The target is a zinc-dependent hydrolase from the Parcubacteria group, with a beta-lactamase-like fold. The sequence used here may be just one domain of it.

Target sequence: MIITWHGEGCFKCQSGEISILSDPSTLRFKPNIVLRTLVKVPPEEEGGEILVVNTPGEYDAFGVNIKGFQLKKESTESFIKTIYLVDFEGVRFCFLGHISEMLEATEMEGLEAIDVLFVPGGGKPFVSQGEAVKLINQLAPKIVIPSFFKDTREFMKEFGKQAEPLDKFTFKKKDLSEKGTELVILKI

Starting binder, a 64-residue minibinder: MRLVFFEEIGGMRFIGRQESPTTFVLTVYVRGKKNTIRFRARDLEEAFRTFEQIRRVFERRYAR

Predicted structure:
Amino acid sequence: MIITWHGEGCFKCQSGEISILSDPSTLRFKPNIVLRTLVKVPPEEEGGEILVVNTPGEYDAFGVNIKGFQLKKESTESFIKTIYLVDFEGVRFCFLGHISEMLEATEMEGLEAIDVLFVPGGGKPFVSQGEAVKLINQLAPKIVIPSFFKDTREFMKEFGKQAEPLDKFTFKKKDLSEKGTELVILKI
Amino acid sequence: MRLVFFEEIGGMRFIGRQESPTTFVLTVYVRGKKNTIRFRARDLEEAFRTFEQIRRVFERRYAR
């Protein structure tokens, strides 16, 4: 599994011929699947050959299982905020996307056994760094990767862990530590 | 479960079913593989737009 960051909330997760791209500004990478964590109502985006996942539901396509959960408190008549739980090549990803508030108990249900958590790490207008750390501790992922940041110093201070930025994160599921959460910081 | 969408094109088969007033399932058979999308929509009209959108994705990807 290879993970790269392309700015803001845009992560590419690739294994073999299949790739998933979150919240991209451009579709030139031609992934199999795009995840949109914030969309206007009604969702109108089409990706040609790309499956654009922009509504809550369950998707089982290209060997990828995706569950989208609407953030009801943070969604309006004009916009839908969605978090995604993705099972891909035996790795469970959780994309918290554009969250700006703590998850409610009902939203936390089913968010178990997360291997990789993407969480906003840059503060406002998203969850604060303190809130992000609380989410990380509650979800207990094996790997956490911050999104939506310009600088990670406050995030690392709040989390109590350090990491040097990487161009990419390459791993196998079996090599992920079962003890605590490892911090991975990506750079473009 | 009620059959509400069916297309056969380019060696692909699309089967859309309504599970409840607001829950729908699209099954796509292509090149011996089964893909399943279960989603919510307010009504059948909204669901039909989603069925067509997904059909276009698979058609563009696998037909040419």

The site centers on an exposed target strand, Gly57 to Ala61, along with nearby Leu51, Phe62 and a glutamate-rich loop. The binder's fourth strand pairs with that strand through backbone hydrogen bonds, while its helix lies against the loop.

All structures and binding outcomes here are computed, and none has been measured. Each trial makes substitutions in the parent, the best binder so far, and is compared with it.

## Trial 1: positions 35 and 57

Is p.Asn35Asp/p.Val57Ile a good idea or a bad one? Asn35 touches the target's Ala61 and hydrogen-bonds to its Phe62 backbone, while Val57 rests on target residues Glu49 to Leu51.

A bad one: predicted binding drops sharply, and no reliable complex emerges. Aspartate brings negative charge to an acidic site and isoleucine adds bulk, so either could be responsible.

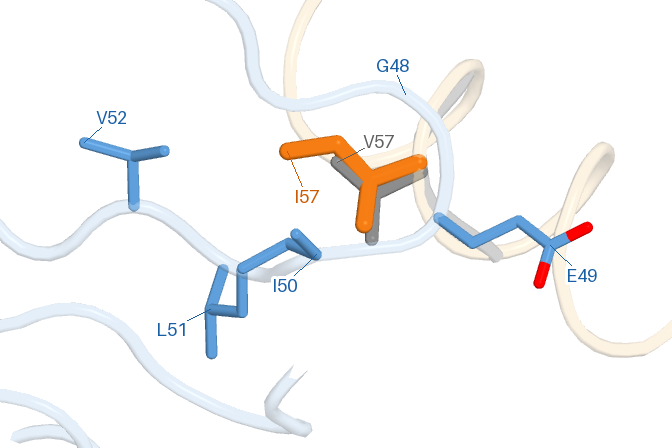
Overlaid on the parent's pose, p.Val57Ile sits near target Glu49 to Leu51, with the old side chain gray, the new one orange and the target blue. The close-ups each come from a single predicted structure, whose polar contacts are dashed; the description keeps to bonds found in a majority of the models.

## Trial 2: positions 58 and 60

Would ordering p.Phe58Ser/p.Arg60Gln give me a better binder? Phe58 packs against the target's Phe62, and Arg60 forms a salt bridge with its Glu46 and touches its Gly48.

No, a much worse one is predicted, with no convincing binding position. An aromatic ring and a positive charge disappear together, and both may matter.

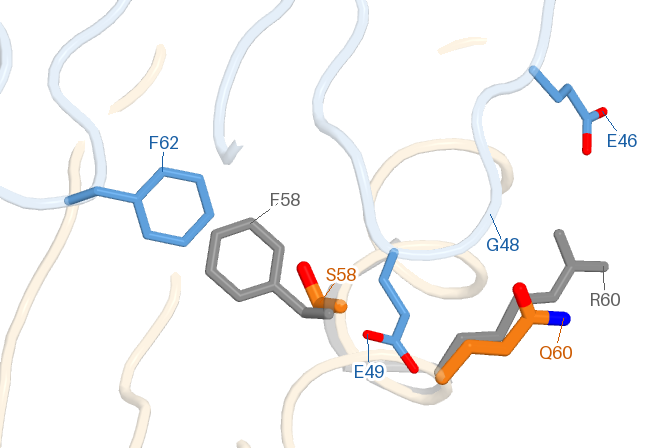
Here p.Phe58Ser/p.Arg60Gln is overlaid on the parent's pose by target Glu46, Gly48 and Phe62.

## Trial 3: positions 35 and 60

Can I order p.Asn35Asp/p.Arg60His without losing binding? Asn35 meets the target's Ala61 and Phe62, and Arg60 pairs with its Glu46.

No, expect a steep drop. The model cannot place this variant confidently. Histidine is mostly neutral, so both substitutions make the binder less positive, which probably suits this acidic surface poorly.

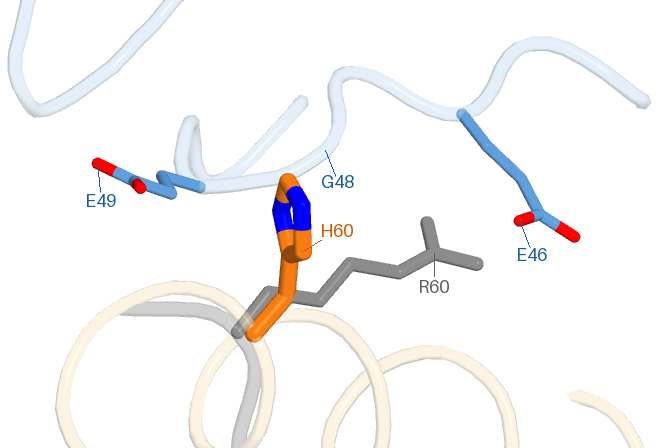
The overlay on the parent's pose shows p.Arg60His near target Glu46, Gly48 and Glu49.

## Trial 4: positions 38 and 64

How about p.Arg38Tyr/p.Arg64Trp, good idea or bad? Arg38 holds the target's Glu58 through both backbone hydrogen bonding and a salt bridge. Arg64 has no lasting contact.

Bad, as modelled: binding falls and the pose becomes uncertain. Tyrosine cannot make that salt bridge, though the tryptophan may contribute too.

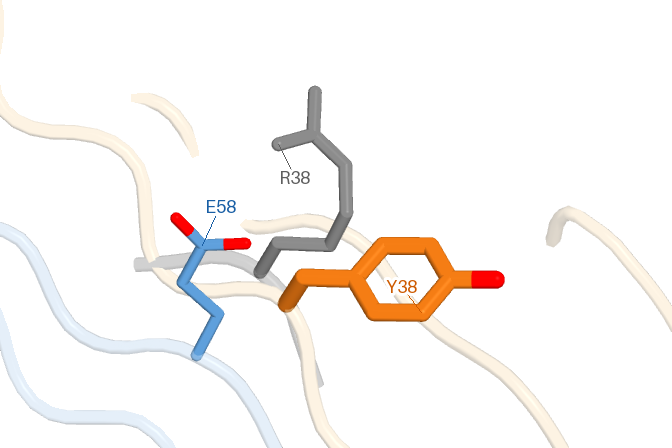
The close-up shows p.Arg38Tyr beside target Glu58.

## Trial 5: positions 37 and 40

Would p.Ile37Leu/p.Arg40Met get me a better binder? Ile37 leans on the target's Tyr59, and Arg40 only grazes its Pro56.

Yes, the prediction improves, and this becomes the parent. Leu37 reaches target Leu51 as well as Tyr59. Met40 lies against target Pro56 and makes a backbone hydrogen bond to Thr55. The binder's Phe39 and Arg42 gain contact with target Tyr59 and Pro42 respectively, while its Asn35 lets go of Ala61 and Phe62. Better nonpolar packing is a plausible reason, with the credit belonging to the pair.

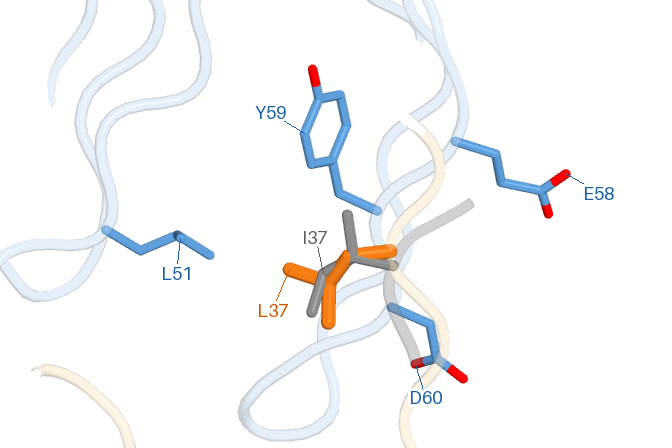
Here p.Ile37Leu appears with target Leu51 and Tyr59.

## Trial 6: position 40

Is it safe to order p.Met40Ala? Met40 covers the target's Pro56 and bonds through its backbone to Thr55.

No, predicted binding drops. Alanine only brushes those residues, although binder Asn35 regains its old contacts. A methyl group seems too short to hold this end of the strand in place.

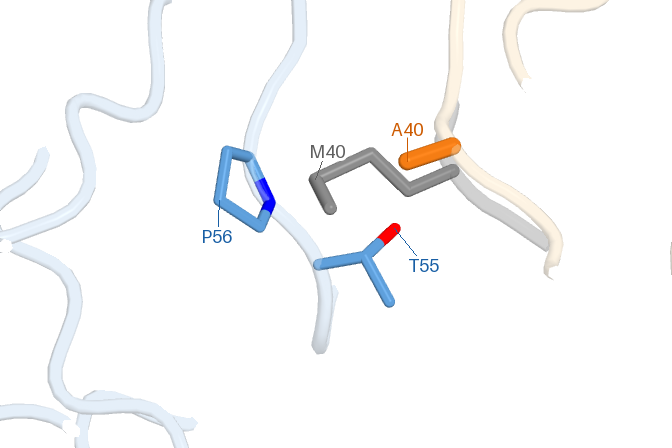
The view shows p.Met40Ala beside target Thr55 and Pro56.

## Trial 7: position 39

Good idea or bad: p.Phe39Ile? Phe39 sits against the target's Tyr59.

Bad, since computed binding weakens. Isoleucine still touches Tyr59, but binder Met40 loses its hydrogen bond to target Thr55. A flat aromatic ring may seat the strand better.

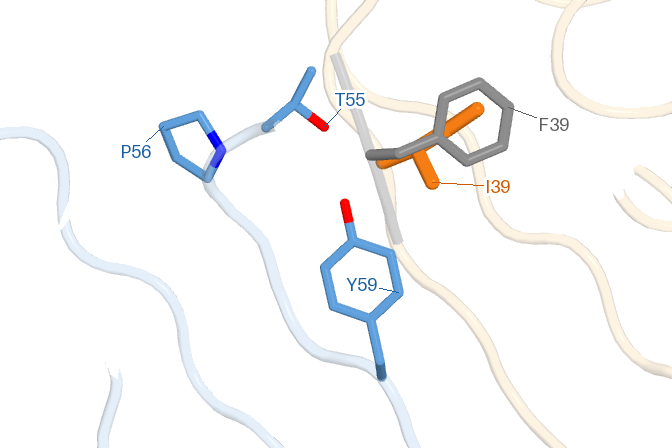
Target Thr55, Pro56 and Tyr59 are drawn with p.Phe39Ile.

## Trial 8: positions 39 and 46

Would ordering p.Phe39Lys/p.Glu46Leu be an upgrade? Phe39 contacts target Tyr59, and the binder's own Glu46 skims target Pro42.

No, it is predicted to be far worse, with no dependable pose. Trading the ring for a charge is the likelier cause, given the previous trial, but the leucine is not cleared.

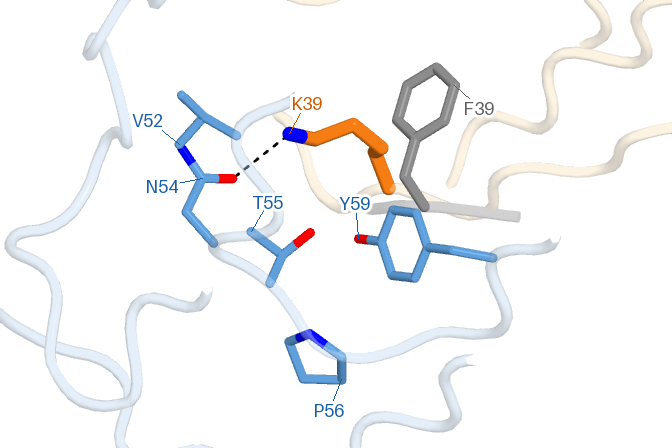
Here p.Phe39Lys is shown with target Val52, Thr55 and Tyr59.

## Trial 9: position 38

Can I order p.Arg38Tyr alone and keep binding? In this parent, Arg38 pairs backbone to backbone with target Glu58, without a steady salt bridge.

No, predicted binding falls a long way and no trustworthy complex forms. Tyrosine could make the same backbone bond, so the side chain appears to matter, perhaps for its charge near Glu58.

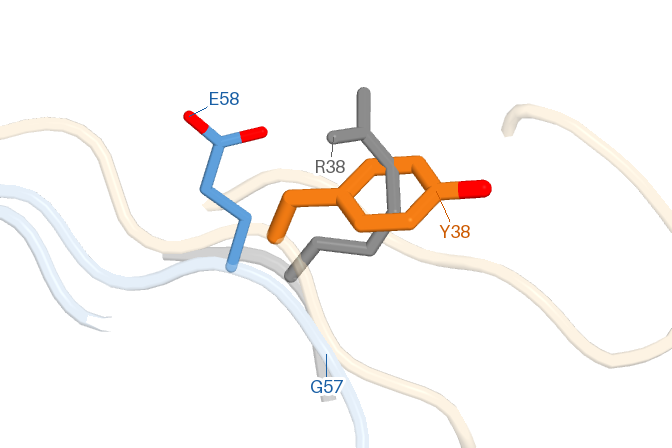
The close-up shows p.Arg38Tyr by target Gly57 and Glu58.

## Trial 10: positions 39 and 60

Is p.Phe39Gln/p.Arg60Gln a good idea? Phe39 rests on the target's Tyr59, and Arg60 now lies against its Glu49.

No, modelled binding declines. Gln39 keeps the Tyr59 contact and hydrogen-bonds to target Thr55 and Tyr59, while Gln60 touches target Gly48 and Glu49. Binder Asn35 recovers its contacts, but Met40 and Arg42 lose theirs. The new hydrogen bonds apparently fail to offset the lost packing or charge.

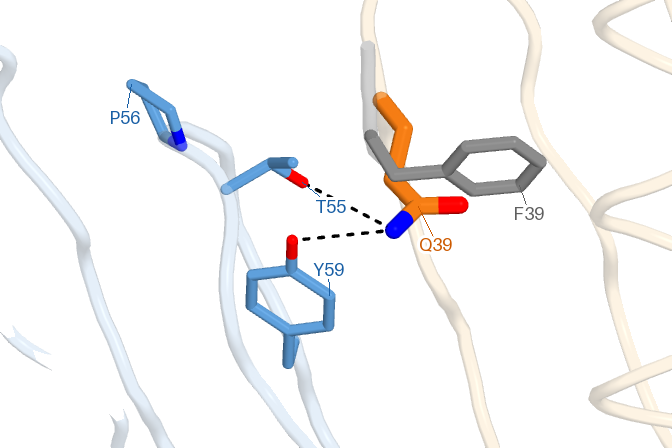
Here p.Phe39Gln appears beside target Thr55, Pro56 and Tyr59.

## Trial 11: positions 37 and 58

Would p.Leu37Tyr/p.Phe58Trp give me a better binder? Leu37 nestles against the target's Leu51 and Tyr59, and Phe58 against its Ala61 and Phe62.

No, the forecast is much worse, and the binder finds no clear position. Both side chains grow, and either may crowd the interface.

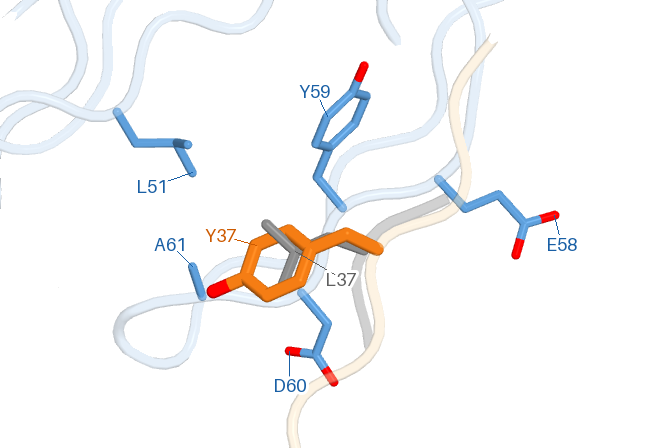
The view shows p.Leu37Tyr near target Leu51, Tyr59 and Ala61.

## Trial 12: position 58

Can I order p.Phe58Asn without worry? Phe58 is a helix residue that meets target Ala61 and Phe62.

No, expect a large loss, again without a credible pose. A small polar amide is probably a poor partner for this nonpolar patch.

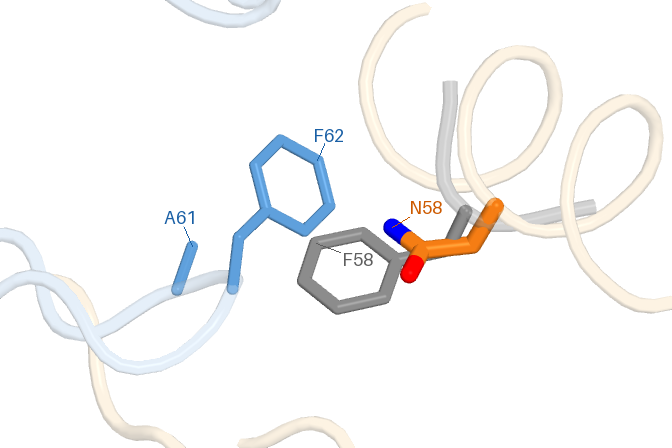
Overlaid on the parent's pose, p.Phe58Asn lies near target Ala61 and Phe62.

## Trial 13: positions 35 and 60

What about p.Asn35His/p.Arg60Lys, good idea or bad? Asn35 now has only glancing contact with target Asp60 to Phe62, and Arg60 touches target Glu49.

Good: predicted affinity rises, and both substitutions carry forward. His35 settles against target Asp60, and Lys60 adds a salt bridge to Glu49. Either gain may outweigh the packing lost between binder Gln53 and target Glu46, and between binder Phe58 and Tyr62 and target Phe62.

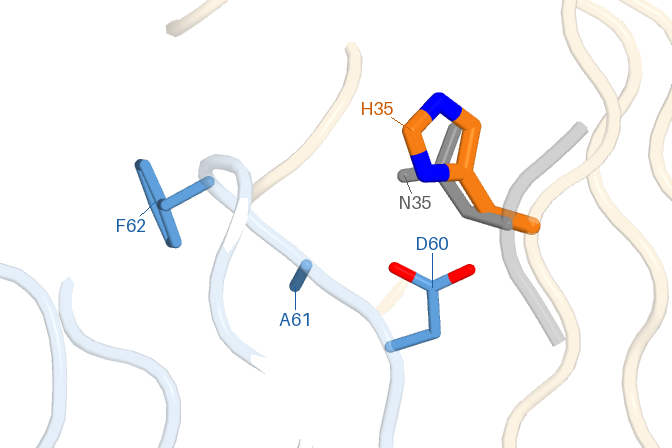
Target Asp60, Ala61 and Phe62 are drawn with p.Asn35His.

## Trial 14: position 54

Would ordering p.Ile54Leu improve on the parent? Ile54, in the helix, makes only faint contact with the target's Leu51.

No, the predicted binder is far worse. Leucine's contact is just as faint. Binder Arg38 gains packing on target Glu58, but Leu37, Met40 and Val57 lose theirs on target Leu51, Thr55 and Glu49 respectively. The altered branching may shift the helix against the binder's own sheet.

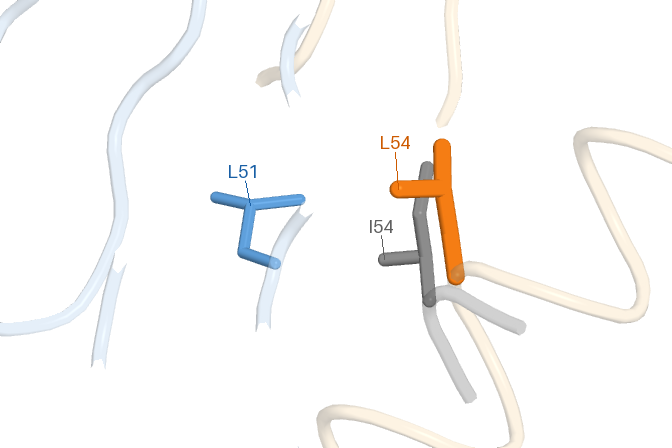
The close-up shows p.Ile54Leu near target Leu51.

## Trial 15: position 40

Can I order p.Met40Leu without losing binding? Met40 lies over the target's Thr55 and Pro56, with a backbone hydrogen bond to Thr55.

No, computed binding drops steeply. Leucine keeps the hydrogen bond and the Pro56 contact but stops packing against Thr55, and binder Leu37 slips off target Leu51. Methionine's flexible reach may fit better, though these small shifts hardly explain so large a loss.

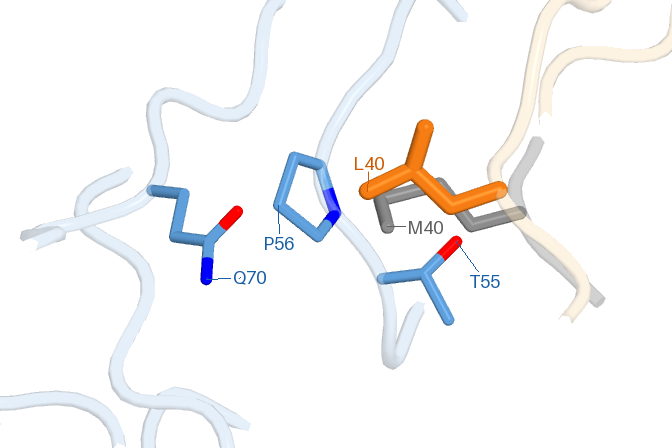
Here p.Met40Leu appears with target Thr55, Pro56 and Gln70.

## Trial 16: position 39

Good idea or bad idea: p.Phe39Leu? Phe39 still rests against the target's Tyr59.

Bad: predicted binding falls sharply and the pose is unreliable. As with isoleucine, being hydrophobic seems insufficient without the ring.

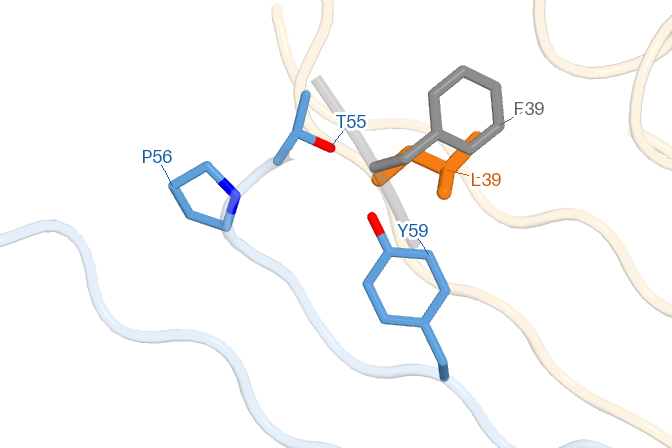
The view shows p.Phe39Leu by target Thr55, Pro56 and Tyr59.

## Trial 17: position 57

Would ordering p.Val57Ala give me a better binder? Val57 touches the target's Glu49, Leu51 and Phe62.

Yes, a better one is predicted, and it becomes the parent. Alanine keeps only the Leu51 contact, but binder Arg49 gains a salt bridge to target Glu45, and binder Arg56 hydrogen-bonds to the target's Gly48 backbone. The smaller side chain may let the helix settle against the acidic loop.

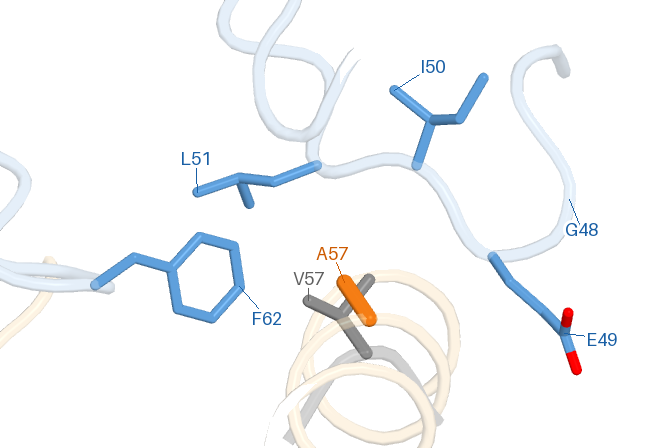
Target Glu49, Leu51 and Phe62 are among the residues drawn with p.Val57Ala.

## Trial 18: positions 35 and 46

Is p.His35Leu/p.Glu46Asn safe to order? His35 leans on target Asp60, and binder Glu46 just brushes target Pro42 and Pro43.

No, a large drop is expected, with no settled pose. Leucine may suit the charged Asp60 poorly, or asparagine may destabilize the helix, and this pair cannot tell us which.

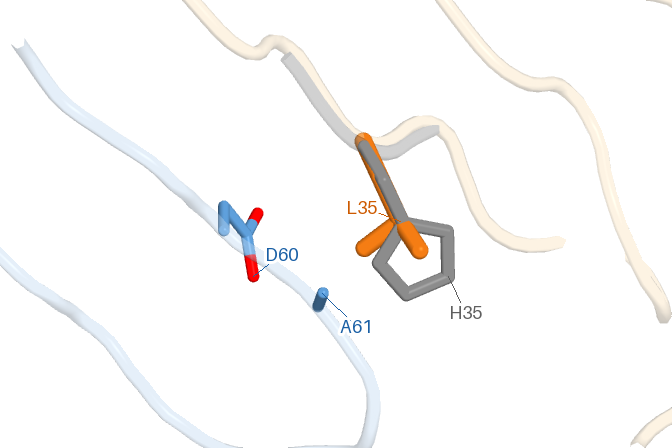
The overlay on the parent's pose shows p.His35Leu near target Asp60 and Ala61.

## What this target wants

The best design is the one from trial 17, carrying p.Asn35His/p.Ile37Leu/p.Arg40Met/p.Val57Ala/p.Arg60Lys. It has a confidently modelled interface and far better predicted binding than the start.

Final binder: MRLVFFEEIGGMRFIGRQESPTTFVLTVYVRGKKHTLRFMARDLEEAFRTFEQIRRAFEKRYAR

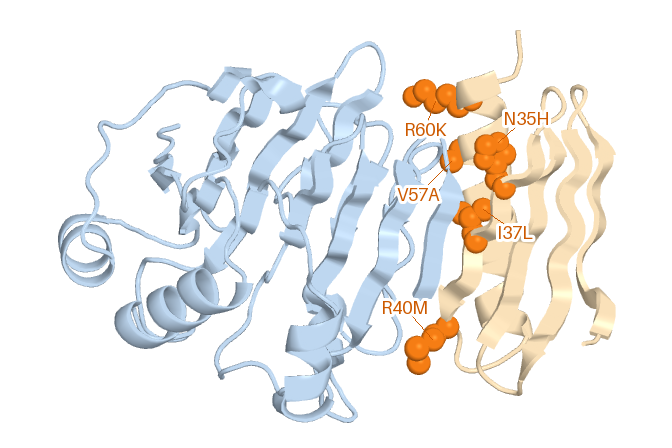
The whole final complex shows the target in pale blue and the binder in pale orange, with substituted side chains as orange spheres.

The predictions favor a binder strand that pairs through Thr36 and Arg38 with the backbone of target Asp60 and Glu58. Along it, they favor leucine at 37 against target Leu51 and Tyr59, arginine at 38 by Glu58, phenylalanine at 39 on Tyr59 and flexible methionine at 40 over Pro56.

On the helix, they favor isoleucine at 54, a small side chain at 57 and phenylalanine at 58 against target Ala61 and Phe62. Basic side chains meet the surrounding acids, with binder Arg49, Lys60 and Arg61 pairing with target Glu45, Glu49 and Glu17. His35, Leu37 and Lys60 each arrive with a second substitution, so their individual value is less certain.

The models argue against losing the ring at binder position 39, putting a small polar residue at 58 or replacing Arg38 with tyrosine. Paired trials also suggest avoiding aspartate at 35, a neutral residue at 60 and extra bulk at 37, 57 or 58. Even conservative swaps deserve caution, since leucine at 39, 40 or 54 brings a large predicted loss.